The target is the C-type lectin domain-containing protein from the nematode Panagrolaimus, and the binder is a small helical protein of 82 residues.

Target sequence: MKYWLLLASIICYSIHAITSSEQIPTNPVTANCPEGYVYFQASHSCYGRDPGMIGWNTWAKAEQYCEKHGGHLPSLHSIEETKFIISFGTPDGWGVWVGLYSIDEINSWKWSDGTPTDYIPWIFGNDFPFNNDNINATCVYANPYWNPTGSLINDYCSTVNLFVCQIPVKNK

Starting binder, which is the first current lead: MEIEEAVDFIEEYGKEEGVPPDIVEDLVEAARRIVKKHDDDDDDYDDFLVRNKVRQVVTILFRYIENGDEEELRKSLEEVER

Computed backbone of the complex, before any changes:
Amino acid sequence: MKYWLLLASIICYSIHAITSSEQIPTNPVTANCPEGYVYFQASHSCYGRDPGMIGWNTWAKAEQYCEKHGGHLPSLHSIEETKFIISFGTPDGWGVWVGLYSIDEINSWKWSDGTPTDYIPWIFGNDFPFNNDNINATCVYANPYWNPTGSLINDYCSTVNLFVCQIPVKNK
Amino acid sequence: MEIEEAVDFIEEYGKEEGVPPDIVEDLVEAARRIVKKHDDDDDDYDDFLVRNKVRQVVTILFRYIENGDEEELRKSLEEVER
Repeated sequence: MKYWLLLASIICYSIHAITSSEQIPTNPVTANCPEGYVYFQASHSCYGRDPGMIGWNTWAKAEQYCEKHGGHLPSLHSIEETKFIISFGTPDGWGVWVGLYSIDEINSWKWSDGTPTDYIPWIFGNDFPFNNDNINATCVYANPYWNPTGSLINDYCSTVNLFVCQIPVKNK
Repeated sequence: MEIEEAVDFIEEYGKEEGVPPDIVEDLVEAARRIVKKHDDDDDDYDDFLVRNKVRQVVTILFRYIENGDEEELRKSLEEVER
């Protein structure tokens, strides 16, 4: 009886101690993000703004910049990611490019990072693009001003917006 | 970035990219007129509209850097301010 009580206590203590000490995250933000990039846990990604004075570009040049740095324009898969991109990319109420684009005249949409198109928070909470009658408005930016539940607006890819890059954190 | 900082960006980036000083001045003055007009309107005017018009001036700057087309620049500026 005393032997069993001691064994149960030792096993329980050892399991709890091991589990507690081994659950410390091994991916600190600064170790997994490039210099100047910020980690966001909900997307498990690093985000960075274009450095210096040039924070504006066309969609294509912004995407090329992000690809050159190992990332893409941001993809959105939840309201949490949308809120983060708006707060991080547009702190003063400017639009920010997202990686959403169309190659079939606004009939279907893709993320430039190749992730599934499972969430498109169009402005006003619509299930269709804002400029629904403009087949040439094939790039998309986020706008914080008009709708807390949806912020995306389609526009000409040749206009300029601010942008940020998203770089997924590599798993071990 | 405040709206006035975006106007400063137009000037500084235009100069850096070698845009002629008179064209830089025209772009900056157009952006300043846009900002001034909204300050003089009813206070309930949408900040989104002001920012969107200033963004269009930035777009015109970028197109001019690419193509050097002053006539297109002037037509685009007239359209933005109407």

Every structure and every binding outcome below is computed, not measured, so any of them may turn out to be mistaken.

Design 1: Arg55→Ile

Arg55→Ile, on the binder's helix 3, is predicted to be tolerated: it ranks about level with the starting design, which stays the current lead. In the lead, Arg55 forms a salt bridge with target Asp155, hydrogen-bonds to the backbone of Val160, and packs against Trp56, Val160 and Asn161. Ile55 gives up the charge and the hydrogen bond, and rests on Trp56 and Trp94 instead. Nonpolar contact with the two tryptophans may make up for the lost polar ones.

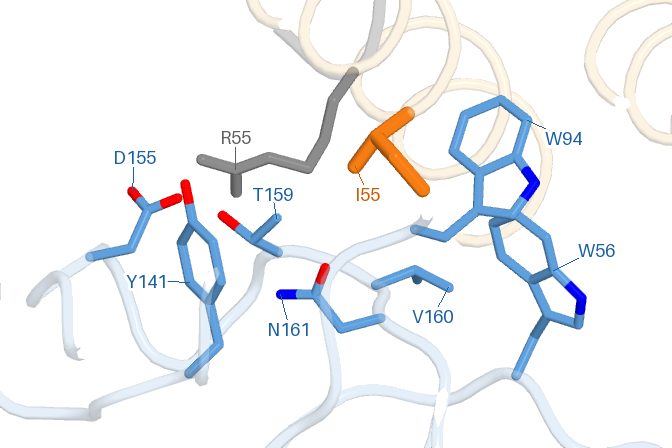
Close-up of Arg55→Ile, with the old side chain in gray, the new one in orange, and target residues including Trp56, Trp94, Asp155 and Val160 in blue. Here and below, any dashes link polar atoms that lie close in one sampled model; some don't hold up in repeat predictions, and the text doesn't count them.

Design 2: Glu2→Phe/Ile3→Val/Thr59→Asn

The triple mutation Glu2→Phe/Ile3→Val/Thr59→Asn ranks far worse than the current lead and is dropped. Glu2 and Ile3, near the binder's start, only graze the target around Trp94. Thr59, on helix 3, does more: it packs against Thr159 and its side chain hydrogen-bonds to the backbone of Val160. The model settles on no dependable arrangement for the new protein, so its contacts cannot be read, and the three changes cannot be told apart.

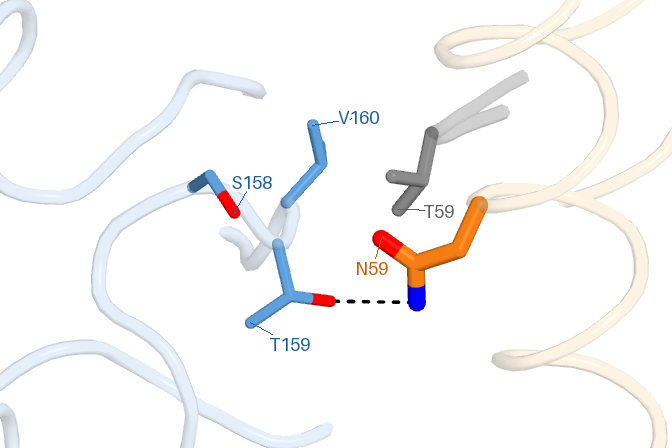
Close-up of Thr59→Asn, old side chain gray and new one orange, with target Ser158, Thr159 and Val160 in blue.

Design 3: Glu2→Ile

Glu2→Ile, taken alone, comes out about even with the current lead in the prediction, and the lead is kept. Glu2 lies at the edge of the interface, brushing target Asp92 and Trp94; Ile2 still touches Trp94 lightly. Nearby, Glu5 now packs against Asp92, while Met1 loses its packing on Trp56 and its backbone hydrogen bonds to Asp92 and Trp94. The contacts do not explain why losing Met1's share costs so little.

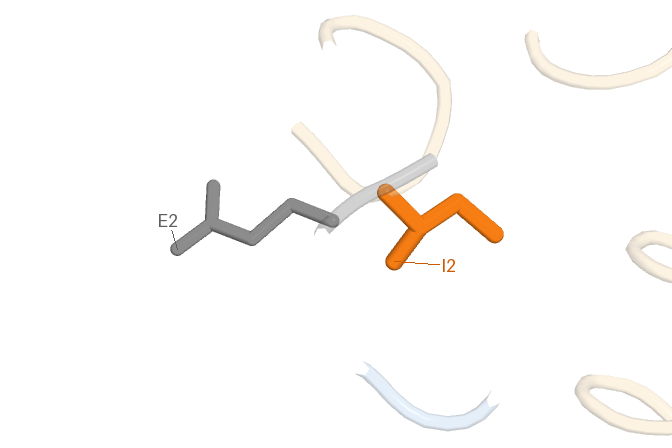
Close-up of Glu2→Ile, with the old binder laid onto the new pose, gray for old and orange for new; no target residue is close enough to be drawn.

Design 4: Arg55→Pro

Arg55→Pro is predicted to be severely damaging, and the current lead stands. The position is the one where isoleucine is tolerated, so losing arginine's salt bridge to Asp155 is probably not the whole story. Proline fits poorly inside a helix, and a disturbed helix 3 is a likely reason for the drop. No trustworthy pose is available to show what becomes of the contacts with Trp56, Val160 and Asn161.

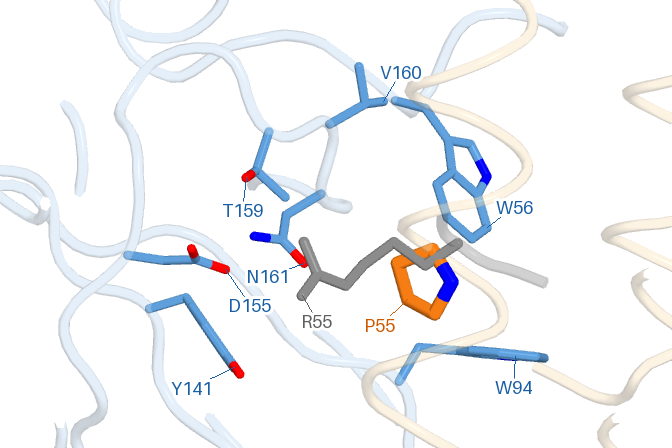
Close-up of Arg55→Pro, old side chain gray and new one orange, near target residues including Trp56, Asp155, Val160 and Asn161 in blue.

Design 5: Phe62→Leu

With Phe62→Leu, predicted binding is about as strong as before, and the current lead does not change. Phe62, further along helix 3, packs against target Trp56, Asn57 and Val160. Leu62 is smaller and keeps only Val160. Elsewhere, Thr59 gains a hydrogen bond to Thr159, and Met1 again loses its contacts with Trp56, Asp92 and Trp94. Leucine is still nonpolar, which may be enough beside Val160.

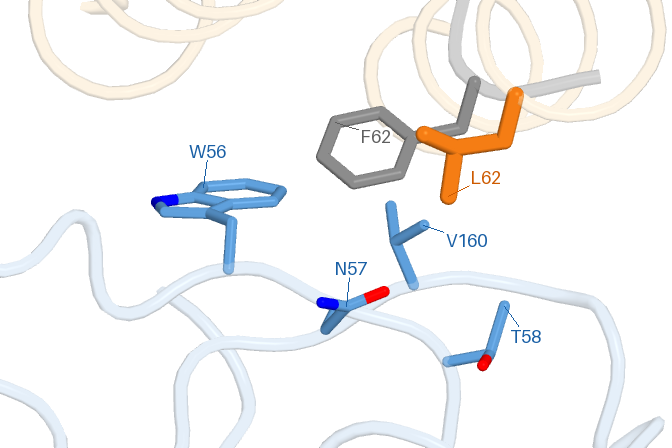
Close-up of Phe62→Leu, old side chain gray and new one orange, with target Trp56, Asn57, Thr58 and Val160 in blue.

Design 6: Phe9→His/Glu16→Trp/Asp46→Leu

Phe9→His/Glu16→Trp/Asp46→Leu falls far behind the current lead in the prediction and is not carried forward. Phe9, on helix 1, packs against target Ile54 and Trp56. Glu16, on the same helix, comes only marginally near Met53, and Asp46, on helix 3, has no steady contact with the target. Histidine is more polar than the phenylalanine it replaces, but the new pose is unreliable, and nothing here separates its effect from that of the other two mutations.

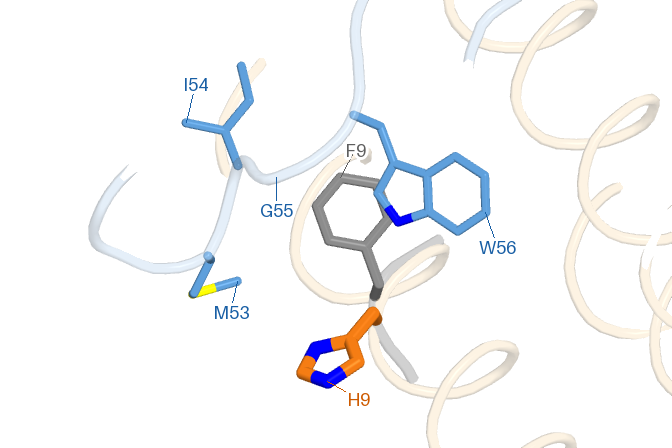
Close-up of Phe9→His, with the variant laid onto the earlier design's pose, gray for old and orange for new, and target Met53, Ile54, Gly55 and Trp56 in blue.

Design 7: Arg51→Lys

Arg51→Lys comes out ahead in the prediction and becomes the current lead. On helix 3, Arg51 hydrogen-bonds to the backbone of target Asp92 and to Tyr145, and packs against Gly93, Trp94 and Tyr145. Lys51 keeps the positive charge, the hydrogen bond to the Asp92 backbone and the packing on Trp94, but the contacts with Gly93 and Tyr145 drop out. A shorter list of contacts does not explain a better rank, so the cause remains open.

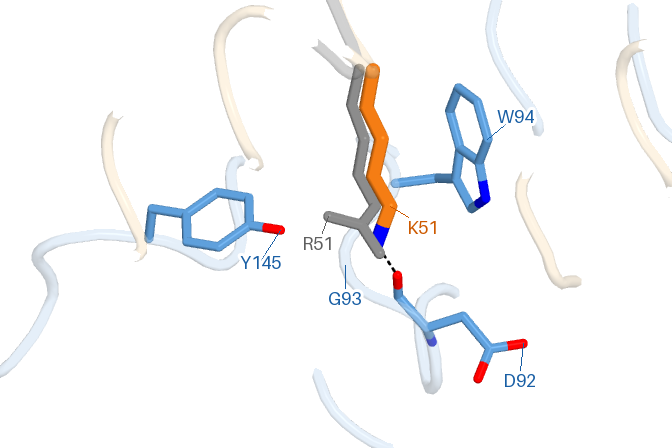
Close-up of Arg51→Lys, old side chain gray and new one orange, with target Asp92, Gly93, Trp94 and Tyr145 in blue.

Design 8: Glu66→Ala

Made on the lead with Lys51, Glu66→Ala ranks far worse, so that lead remains. Glu66 lies towards the end of helix 3, where its negative charge forms a salt bridge with target Lys61. Alanine has no charge to offer, and the loss of that pairing is a plausible reason for the drop. The model gives no dependable pose for the variant, so the rest of the interface cannot be compared.

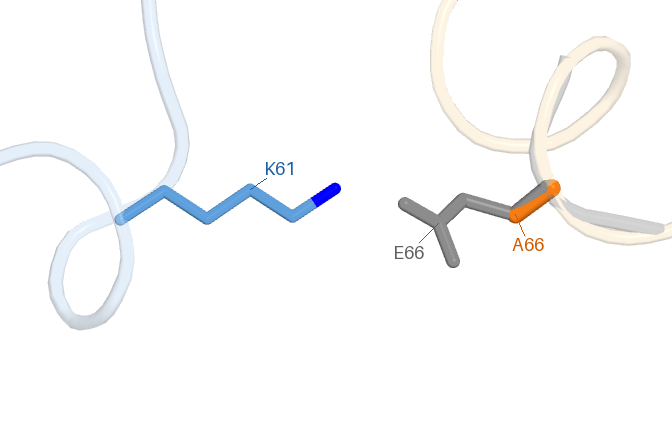
Close-up of Glu66→Ala, with the variant laid onto the earlier design's pose, gray for old and orange for new, and target Lys61 in blue.

Design 9: Val58→Leu

Val58→Leu is predicted to be neutral, and the current lead stays in place. Val58, in the middle of helix 3, packs against target Trp56 and Val160. Leu58 holds on to Trp56 but no longer packs on Val160. Both side chains are nonpolar, which suits the broad face of a tryptophan and may be why the swap changes so little.

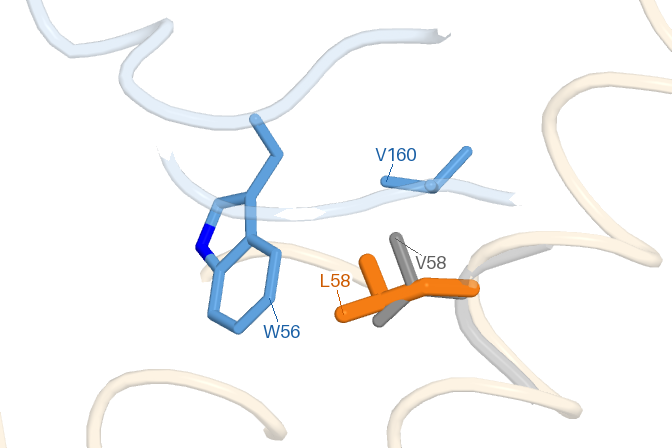
Close-up of Val58→Leu, old side chain gray and new one orange, with target Trp56 and Val160 in blue.

Design 10: Phe9→Gln/Val58→Leu/Gly68→Pro

For Phe9→Gln/Val58→Leu/Gly68→Pro, predicted binding is stronger, and the trio becomes the current lead. Phe9 packs against target Ile54 and Trp56; Gln9 trades that for a hydrogen bond to Trp56. Leu58 again packs on Trp56 alone. Position 68, in a loop, has no steady contact with the target before or after. Since Val58→Leu by itself is neutral, the gain probably needs Phe9→Gln, Gly68→Pro or the combination, but no design here isolates which.

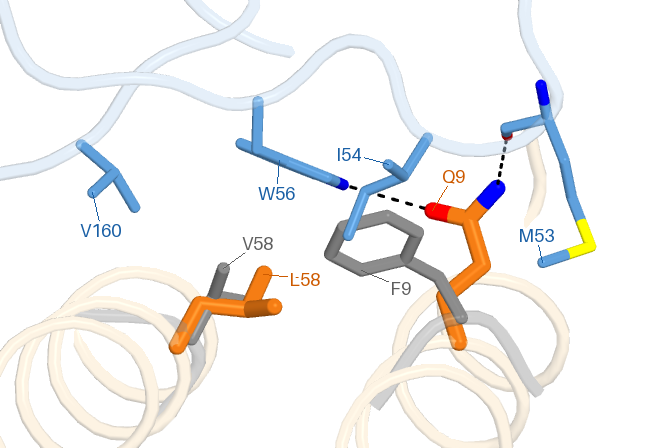
Close-up of Phe9→Gln and Val58→Leu, old side chains gray and new ones orange, with target Met53, Ile54, Trp56 and Val160 in blue.

Design 11: Glu66→Asp

Glu66→Asp is predicted to be tolerated, ranking level with the current lead, which is retained. Aspartate is shorter than glutamate but carries the same negative charge, and the modelled salt bridge with target Lys61 survives. Set beside the poor rank of alanine here, this suggests that the charge matters more than the exact length of the side chain.

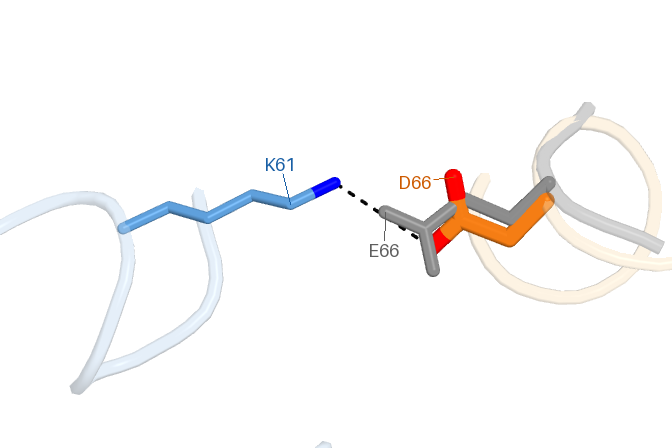
Close-up of Glu66→Asp, old side chain gray and new one orange, with target Lys61 in blue.

Design 12: Val54→Leu

Val54→Leu ranks worse than the current lead, so valine stays. Position 54 is on helix 3, and both side chains pack against target Trp94. The differences lie around it: Ile3 loses Trp94, Asp44 loses Tyr145, and Phe48 loses Ile153. Leucine is the bulkier of the two, and it may push these neighbors out of place.

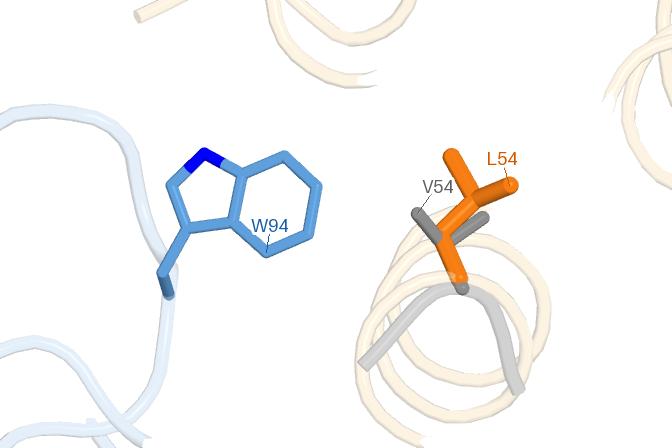
Close-up of Val54→Leu, old side chain gray and new one orange, with target Trp94 in blue.

Design 13: Gln9→Tyr/His38→Val/Val54→Leu

Gln9→Tyr/His38→Val/Val54→Leu also comes out behind in the prediction, leaving the current lead untouched. Tyr9 swaps glutamine's hydrogen bond to target Trp56 for packing on Ile54 and Trp56. Position 38, on helix 2, has no steady target contact either way. Leu58 gains Val160, but Ile3 loses Trp94, Asp44 loses Tyr145, and Tyr45 loses Trp146. Val54→Leu is unfavorable alone and could account for the result, so tyrosine's own effect stays unknown.

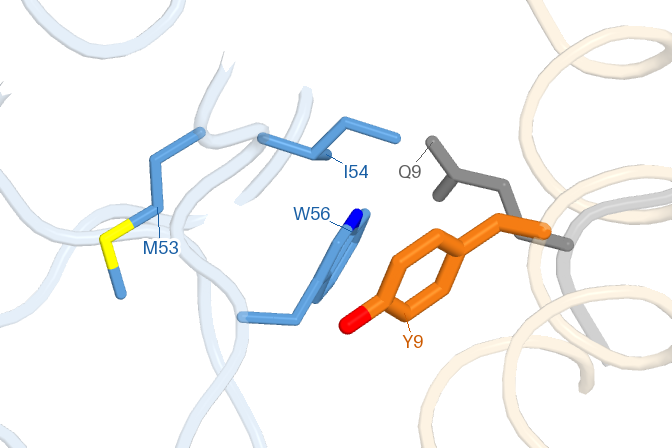
Close-up of Gln9→Tyr, old side chain gray and new one orange, with target Met53, Ile54 and Trp56 in blue.

Design 14: Lys15→Arg/Asp44→Glu/Glu70→Pro

Lys15→Arg/Asp44→Glu/Glu70→Pro makes no real difference to the predicted rank, and the current lead is kept. Only position 44, on helix 3, meets the target: Asp44 packs against Tyr145, and Glu44 does not. Lys15 and Glu70 have no steady target contact, nor do their replacements. The charge is unchanged at positions 15 and 44, which fits a quiet result, though the three effects are not separated.

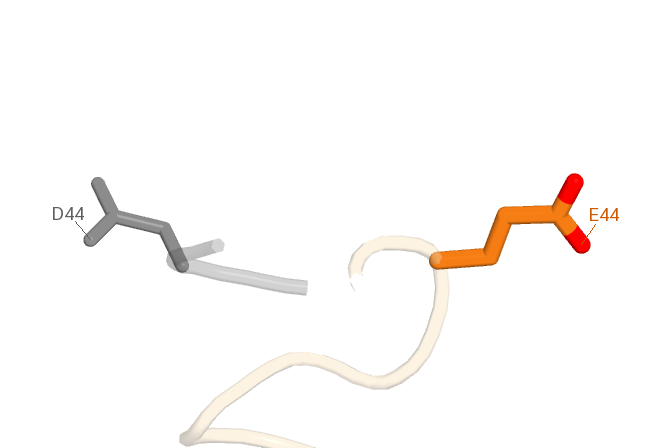
Close-up of Asp44→Glu, with the old binder laid onto the new pose, gray for old and orange for new; no target residue is close enough to be drawn.

Design 15: His38→Val

His38→Val, on its own, ranks about the same as the current lead, which stays as it is. Neither side chain has a steady contact with the target. With no interface role to lose, a neutral prediction is unsurprising.

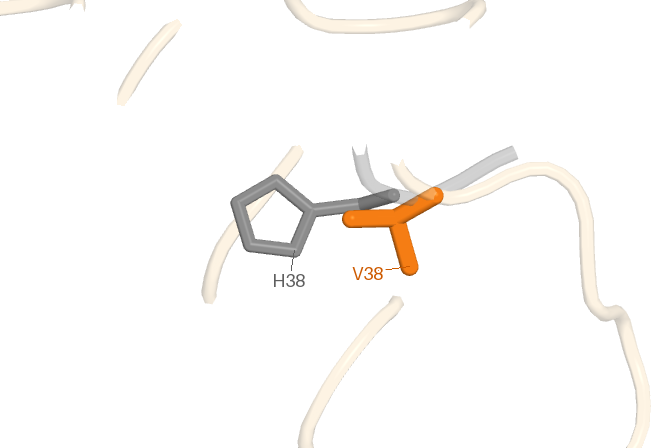
Close-up of His38→Val, old side chain gray and new one orange; no target residue is close enough to be drawn.

Design 16: Asp26→Glu

Asp26→Glu leaves predicted binding essentially unchanged, and the current lead is not replaced. Position 26, on helix 2, is clear of the target with either residue, and the negative charge is preserved.

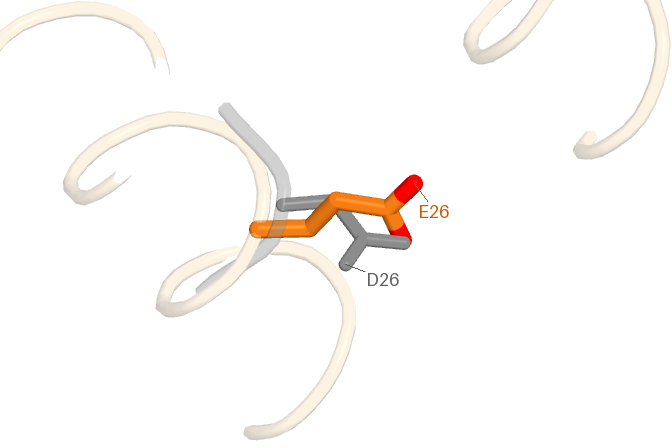
Close-up of Asp26→Glu, old side chain gray and new one orange; no target residue is close enough to be drawn.

The final design

The best design overall is the lead set by Design 10. It carries Phe9→Gln/Arg51→Lys/Val58→Leu/Gly68→Pro and ranks better than the starting binder.

Final binder: MEIEEAVDQIEEYGKEEGVPPDIVEDLVEAARRIVKKHDDDDDDYDDFLVKNKVRQVLTILFRYIENPDEEELRKSLEEVER

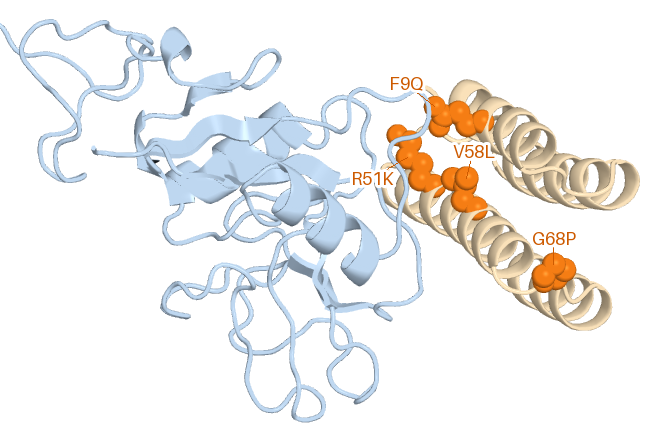
The whole final complex, with the target in pale blue, the binder in pale orange, and the side chains that differ from the start as orange spheres.

What this target favors

The predictions favor a binder whose helix 3 carries most of the interface, with the start of helix 1 supporting it around target Trp94. At position 66 they want a negative charge facing Lys61: glutamate and aspartate both serve, while alanine ranks far worse. At position 51 they favor a positive side chain that reaches the backbone of Asp92, with lysine ahead of arginine for reasons the contacts leave unclear.

Trp56 and Trp94 call for nonpolar neighbors of the right size. Position 54 favors valine; leucine ranks worse alone and again within a set. Position 58 accepts valine or leucine, and position 62 accepts phenylalanine or leucine. Position 55 is more flexible than its contacts suggest, since isoleucine matches arginine despite losing the salt bridge to Asp155. Proline is the choice to avoid there, probably because it disturbs the helix.

Some positions remain unsettled. Glutamine at position 9 belongs to the best design, but it arrived with other mutations, and histidine and tyrosine were tried only in sets that ranked worse. Thr59 is sensibly kept for its contacts with Thr159 and Val160, although asparagine was never tested alone. Phe48 packs among Asn143, Tyr145, Trp146 and Ile153 in the final model, but no mutation tests it.

Away from the interface, changes at positions 26 and 38 are predicted to matter little. Effort is better spent on helix 3: keep the charges facing Lys61 and the Asp92 backbone, keep nonpolar side chains against the tryptophans, and avoid extra bulk at position 54.